Interviewer: The target is ribosome maturation factor RimP from Bacteroidota: MLSKELLKEWVNEVLENTDRFLVDIAIKNDDLILVFLDSDTSLNIDHCVEVSRHIESKLNRDEEDYELRVSSSGLDHPLSLPRQYVKNIGRSIRLELNDGSSHLGKIISADEQQVTIVEIVEKKRNKIKQQETAGELTVAYSDIKEGWPVISFN

The starting antibody Fv, numbered sequentially along each chain, is: VH: QVQLQQSGPRLVRPSQTLSLTCAISGDSITSSRIHWSWIRQSPSRGLEWLGRTSYRSSWNNDYAVSVKSRITVNPDTSRNQFTLQLNSVTPEDTALYYCARTGHIYNFYYFDYWGQGTLVTVSS VL: QSALTQPASVSGSPGQSITISCTGTSSDVGVSIIVSWYQQHPDKAPKVLLYDNSKRASGVSSRFSGSKSGNTASLTISGLQAEDQADYHCSSGTLNINIVFGGGTKLTVL

Designer: Every structure here is computed, and every effect comes from a prediction of the interface, not a measurement.

Interviewer: What happens with heavy N60Y and heavy H104K?

Designer: The predicted effect is strongly positive, and this mutant becomes the running best. Heavy Asn60 only grazes target Leu32, whereas the longer tyrosine lies against target Asp31 and Leu32 and hydrogen-bonds to Asn29 and Asp31. Heavy His104 has no lasting contact, but lysine reaches target Glu67 and bonds to the Leu68 backbone. Either swap, or both, could explain the gain.

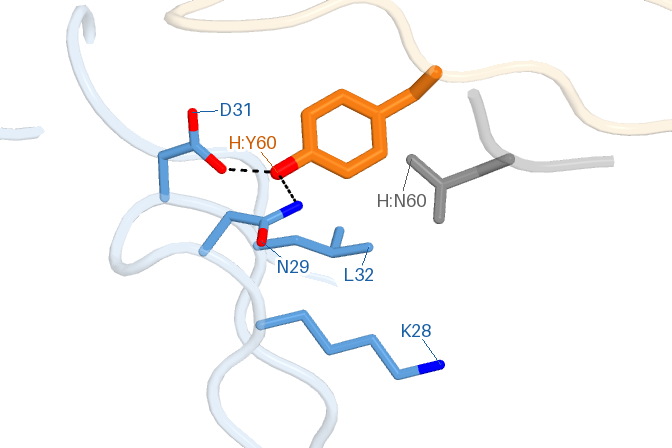
Heavy N60Y, with the old side chain gray, the new one orange, and target Lys28, Asn29, Asp31 and Leu32 blue. In every panel, a dashed line is a polar contact in that particular model; a bond that most other predictions lack is treated as absent in the text.

Interviewer: And heavy F108L with light I34K?

Designer: That is a far poorer predicted binder, so neither swap stays. Heavy Phe108 rests on target Ile45 and Val49, and light Ile34 on Val49. The mutant cannot be placed reliably, so its contacts are unknown, though a charge beside that hydrophobic patch is plausibly costly.

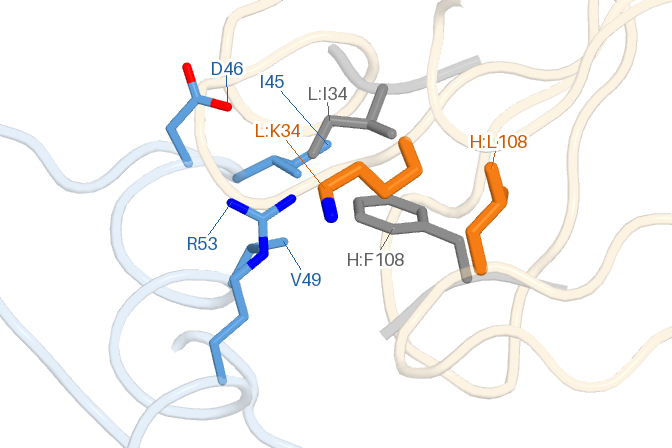
Heavy F108L and light I34K, laid onto the earlier pose, with target Ile45, Asp46, Val49 and Arg53.

Interviewer: What about heavy H35Y and heavy S54F?

Designer: The modelled interaction gets stronger, and both join the running best. Heavy Tyr35 keeps histidine's hydrogen bond to target Glu67 and adds packing, while heavy Phe54 presses on that glutamate where serine hardly reaches. Heavy Lys104 now forms a salt bridge with it too. Enclosing target Glu67 while giving it polar partners may be what helps.

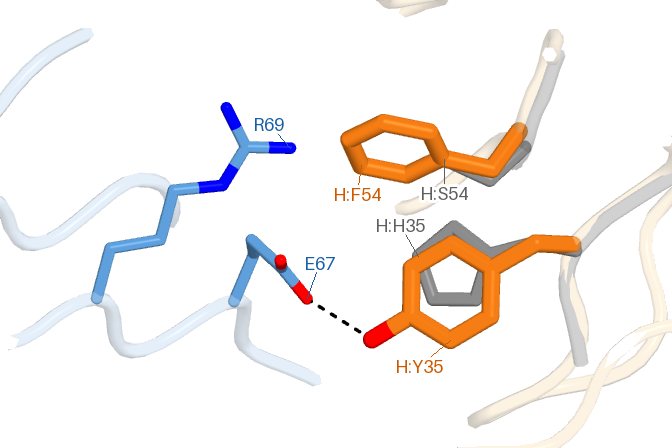
Heavy H35Y and S54F beside target Glu67 and Arg69.

Interviewer: How do heavy Y106L and heavy F108I fare?

Designer: Predicted binding is about the same, and the running best stands. Like tyrosine, heavy Leu106 lies along target Val49, Ser52, Arg53 and Glu56, so this helix may not require a ring. Heavy Ile108 loses most of phenylalanine's contact with target Ile45 and Val49, but light Ile34 picks up both, perhaps compensating.

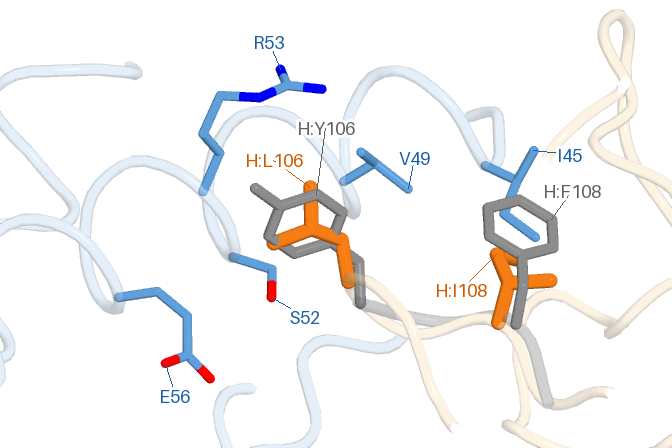
Heavy Y106L and F108I with target Ile45, Val49, Ser52, Arg53 and Glu56.

Interviewer: Suppose heavy F108W comes with light L95E?

Designer: The predicted effect is neutral, so neither is kept. Tryptophan covers target Ile45 and Val49 as phenylalanine does. Light Glu95 gives up leucine's packing against target Leu43, Asn44 and Ile45 but hydrogen-bonds to Ser72, possibly an even trade.

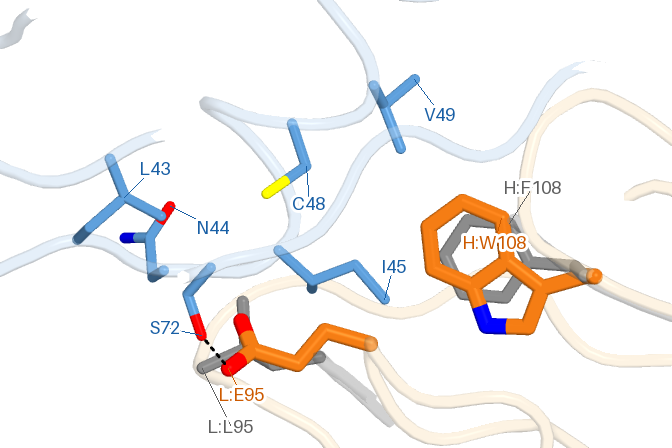
Light L95E and heavy F108W near target Leu43, Asn44, Ile45, Val49 and Ser72.

Interviewer: What do heavy Y35R and light L95M do?

Designer: They are expected to hurt and are dropped. Methionine preserves the packing of light Leu95. Heavy Arg35 forms a salt bridge with target Glu67, but tyrosine's packing goes, as does the bridge from heavy Lys104. The arginine may simply displace an existing charge partner at the cost of a useful ring.

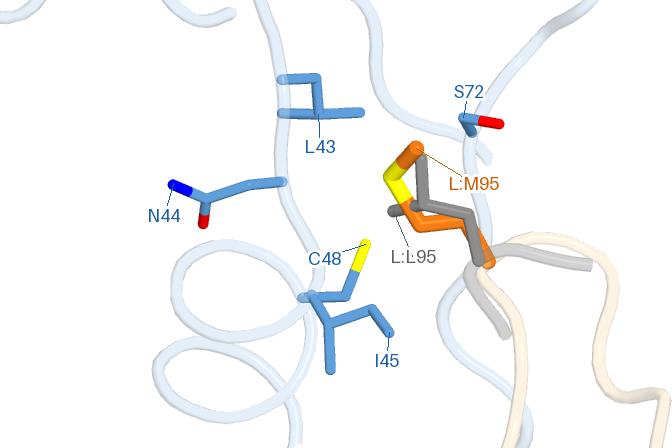
Light L95M with target Leu43, Asn44, Ile45, Cys48 and Ser72.

Interviewer: And heavy S32H with heavy S57E?

Designer: The modelled interaction hardly changes, and the running best holds. Heavy His32 has less contact with target Asp65 than serine does. Heavy Glu57 keeps the backbone hydrogen bond to target Asp31, exchanges serine's side-chain bond for packing, and approaches the like-charged target Asp65. The contacts don't explain why this costs so little.

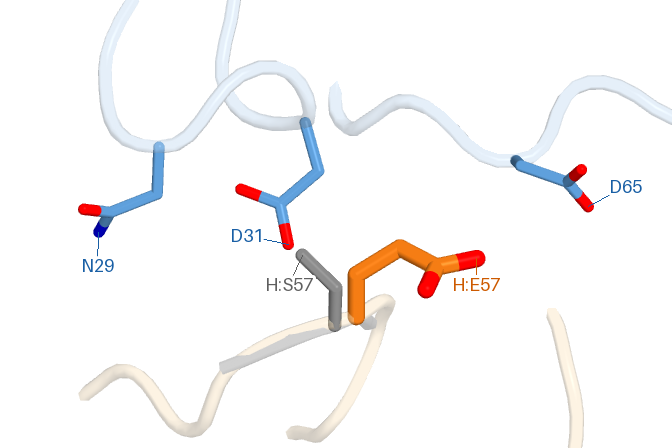
Heavy S57E beside target Asn29, Asp31 and Asp65.

Interviewer: How about heavy Y35K and heavy R56H?

Designer: The pair is predicted to destabilize the complex greatly and is set aside. In the running best, heavy Arg56 forms salt bridges with target Asp65 and Glu67, and heavy Tyr35 also holds Glu67. No dependable arrangement emerges for the mutant, but a shorter, mostly neutral histidine seems unlikely to span both acids.

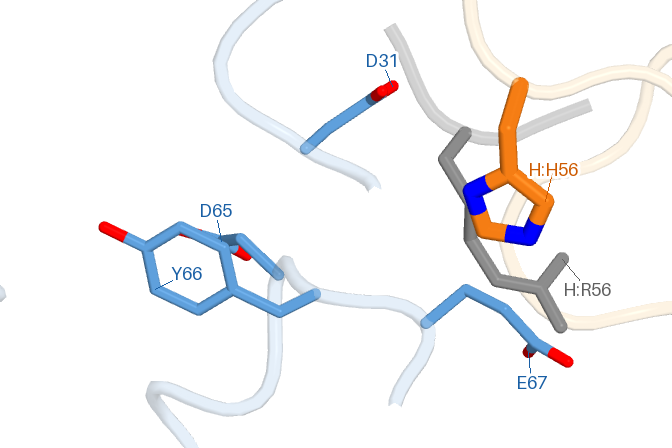
Heavy R56H with target Asp31, Asp65, Tyr66 and Glu67.

Interviewer: What if heavy F108L is paired with light I97E?

Designer: It is neither a better nor a poorer predicted binder, so nothing carries forward. Heavy Leu108 lets go of target Ile45 and Val49. Light Glu97 packs against target Arg69 as isoleucine does and adds a salt bridge, though it nears the negative target Glu67. Since leucine is tolerated here, light I34K looks the likelier cause of the earlier loss.

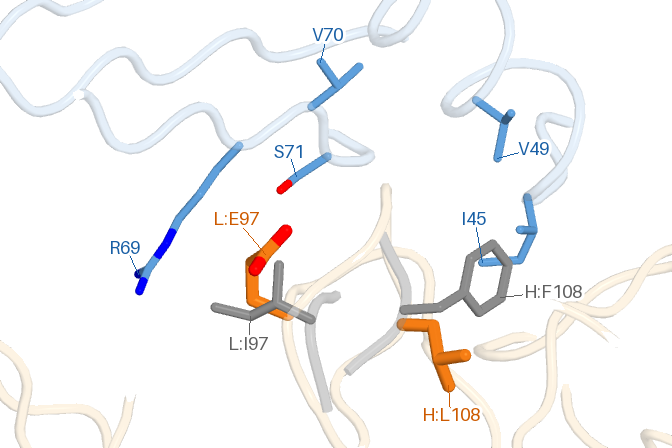
Light I97E and heavy F108L near target Ile45, Val49, Arg69 and Ser71.

Interviewer: What comes of heavy Y35H with heavy F54Y?

Designer: The modelled interaction gets weaker, and the running best is unchanged. Heavy Tyr54 adds packing and a hydrogen bond with target Arg69. Heavy His35 still bonds to target Glu67 but lacks tyrosine's packing, and heavy Tyr109 loses its bond there. Those losses may outweigh the new contacts.

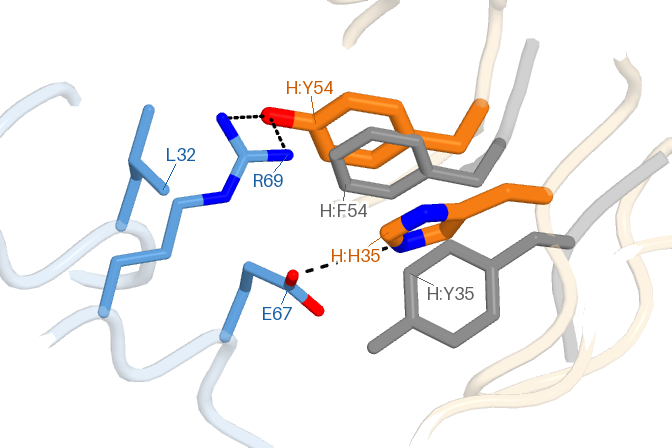
Heavy F54Y and Y35H with target Leu32, Glu67 and Arg69.

Interviewer: And heavy F108V with light G93T?

Designer: This mutant is a better predicted binder and becomes the running best. The smaller heavy Val108 keeps target Ile45 but releases Val49, while light Thr93, like glycine, only skims Ile45. Light Ser32 gains packing against target Asn44, and light Ile34 against target Ile45. The light chain may settle closer, but similar gains appear in neutral mutants, so the contacts leave the reason open.

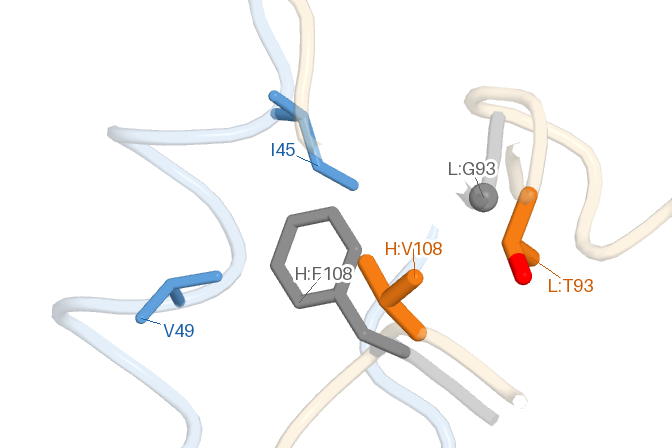
Heavy F108V and light G93T beside target Ile45 and Val49.

Interviewer: Where do heavy Y60V and heavy Y106R lead?

Designer: Their predicted effect is strongly negative, so both tyrosines stay. Heavy Tyr60 engages target Lys28, Asn29, Asp31 and Leu32, and heavy Tyr106 covers the helix around target Arg53. The mutant's placement is too uncertain to read, but valine cannot make tyrosine's side-chain hydrogen bonds, and arginine might repel target Arg53.

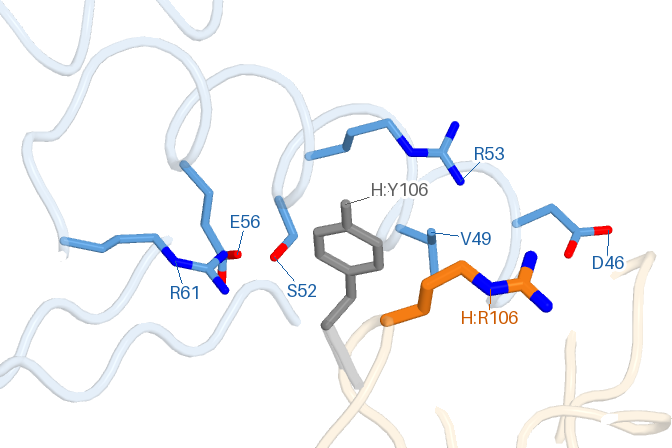
Heavy Y106R, laid onto the earlier pose, with target Val49, Ser52, Arg53 and Glu56.

Interviewer: What about heavy S32R and heavy S58D?

Designer: They are expected to make little difference and are not adopted. Heavy Arg32 replaces serine's hydrogen bond to target Asp65 with packing, and bonds to the backbone of target Arg61 and Glu64. Heavy 58 stays at the fringe of target Asn29 and Asp31. The new bonds may merely replace bonds to water.

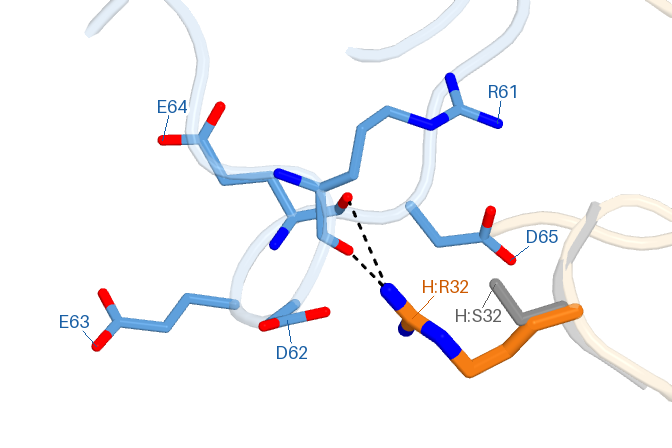
Heavy S32R near target Arg61, Glu64 and Asp65.

Interviewer: How does heavy Y106E with heavy V108W compare?

Designer: It is predicted to destabilize the complex, and the running best remains. Heavy Glu106 makes a salt bridge with target Arg53 but forfeits tyrosine's broad packing along the helix. Heavy Trp108 touches target Val49 as well as Ile45. A charge pair is probably a poor substitute for that packing, although tryptophan's bulk could contribute.

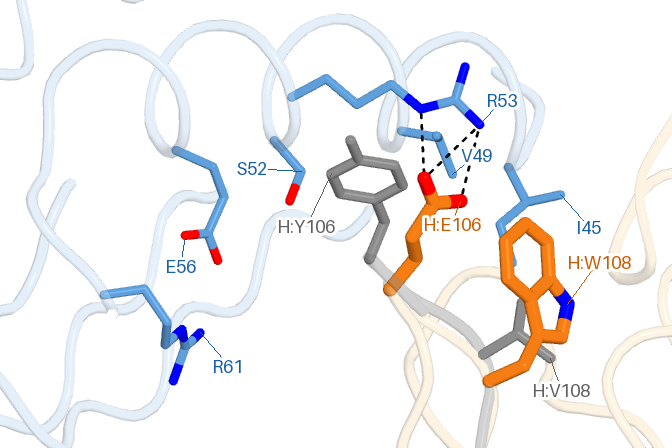
Heavy Y106E and V108W with target Ile45, Val49, Ser52, Arg53 and Glu56.

Interviewer: And heavy F54N with heavy Y109D?

Designer: The modelled interaction gets much weaker, so both are discarded. Heavy Asn54 scarcely reaches target Glu67, where phenylalanine packs, and heavy Asp109 loses tyrosine's hydrogen bond to it. Heavy Arg56 also loses its bridge to target Asp65. A new bridge from heavy Arg52 to target Glu67 apparently cannot make up for these losses.

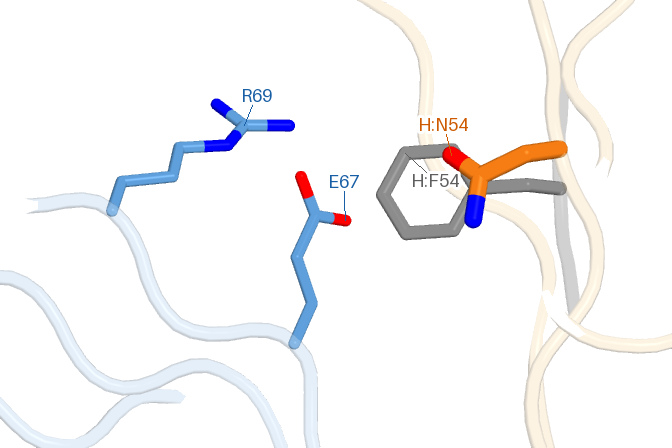
Heavy F54N beside target Glu67 and Arg69.

Interviewer: What happens with light S32H and light I33W?

Designer: The predicted effect is negative, and neither is retained. Light His32 keeps serine's contact with target Asn44 and its hydrogen bond to Asp46, and adds packing on Asp46. Light 33 goes from brushing target Ile45 to brushing Asp46. These contacts don't account for the decline.

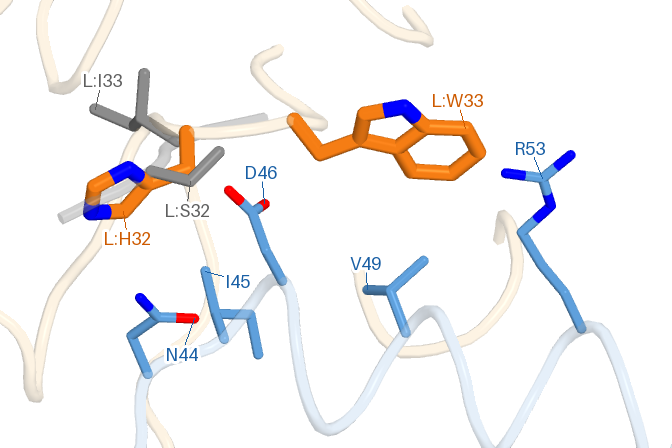
Light S32H and I33W, with the old binder laid onto the new pose, near target Asn44, Ile45 and Asp46.

Interviewer: And heavy Y60V with heavy Y106T?

Designer: That mutant is a poorer predicted binder, leaving the running best in place. Heavy Val60 holds none of tyrosine's contacts, and heavy Thr106 reaches target Val49 and Arg53 but no longer Ser52 or Glu56. Both side chains seem too short. Still, alongside the same valine, threonine does less harm than arginine at heavy 106.

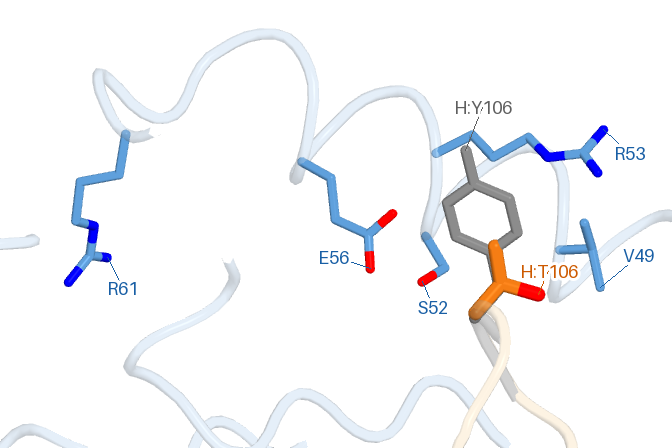
Heavy Y106T with target Val49, Ser52, Arg53 and Glu56.

Interviewer: Which design is best overall?

Designer: The one carrying heavy H35Y, S54F, N60Y, H104K and F108V with light G93T, a far better predicted binder than the start, with a confidently modelled interface. Its sequence is: VH: QVQLQQSGPRLVRPSQTLSLTCAISGDSITSSRIYWSWIRQSPSRGLEWLGRTFYRSSWYNDYAVSVKSRITVNPDTSRNQFTLQLNSVTPEDTALYYCARTGKIYNVYYFDYWGQGTLVTVSS VL: QSALTQPASVSGSPGQSITISCTGTSSDVGVSIIVSWYQQHPDKAPKVLLYDNSKRASGVSSRFSGSKSGNTASLTISGLQAEDQADYHCSSTTLNINIVFGGGTKLTVL

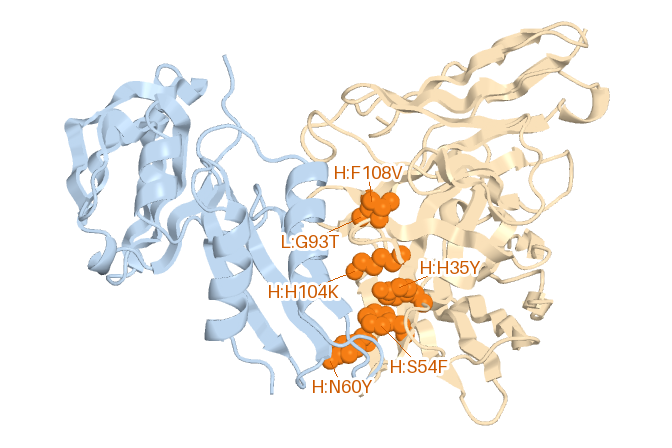
The whole final complex, with the target pale blue, the binder pale orange and the side chains that differ from the start as orange spheres.

Interviewer: So what does this target want from a binder?

Designer: The swaps come in pairs, so individual roles are inferred. The predictions favor surrounding target Glu67 with rings at heavy Tyr35, Phe54 and Tyr109 and positive charges at heavy Arg56 and Lys104. They also favor tyrosine at heavy 60, which both packs and hydrogen-bonds around target Asp31.

Along the target helix, they favor a large, uncharged side chain at heavy 106, tyrosine or leucine. Target Ile45 is met by hydrophobic light Ile34, light Leu95 and heavy 108, where several nonpolar residues are tolerated and the best design has valine. Heavy 32, 57 and 58 appear forgiving.

The predictions argue against charges at heavy 106 or light 34, added bulk at light 32 and 33 together, and replacing the rings around target Glu67 with charged or small polar residues, even when a new salt bridge appears.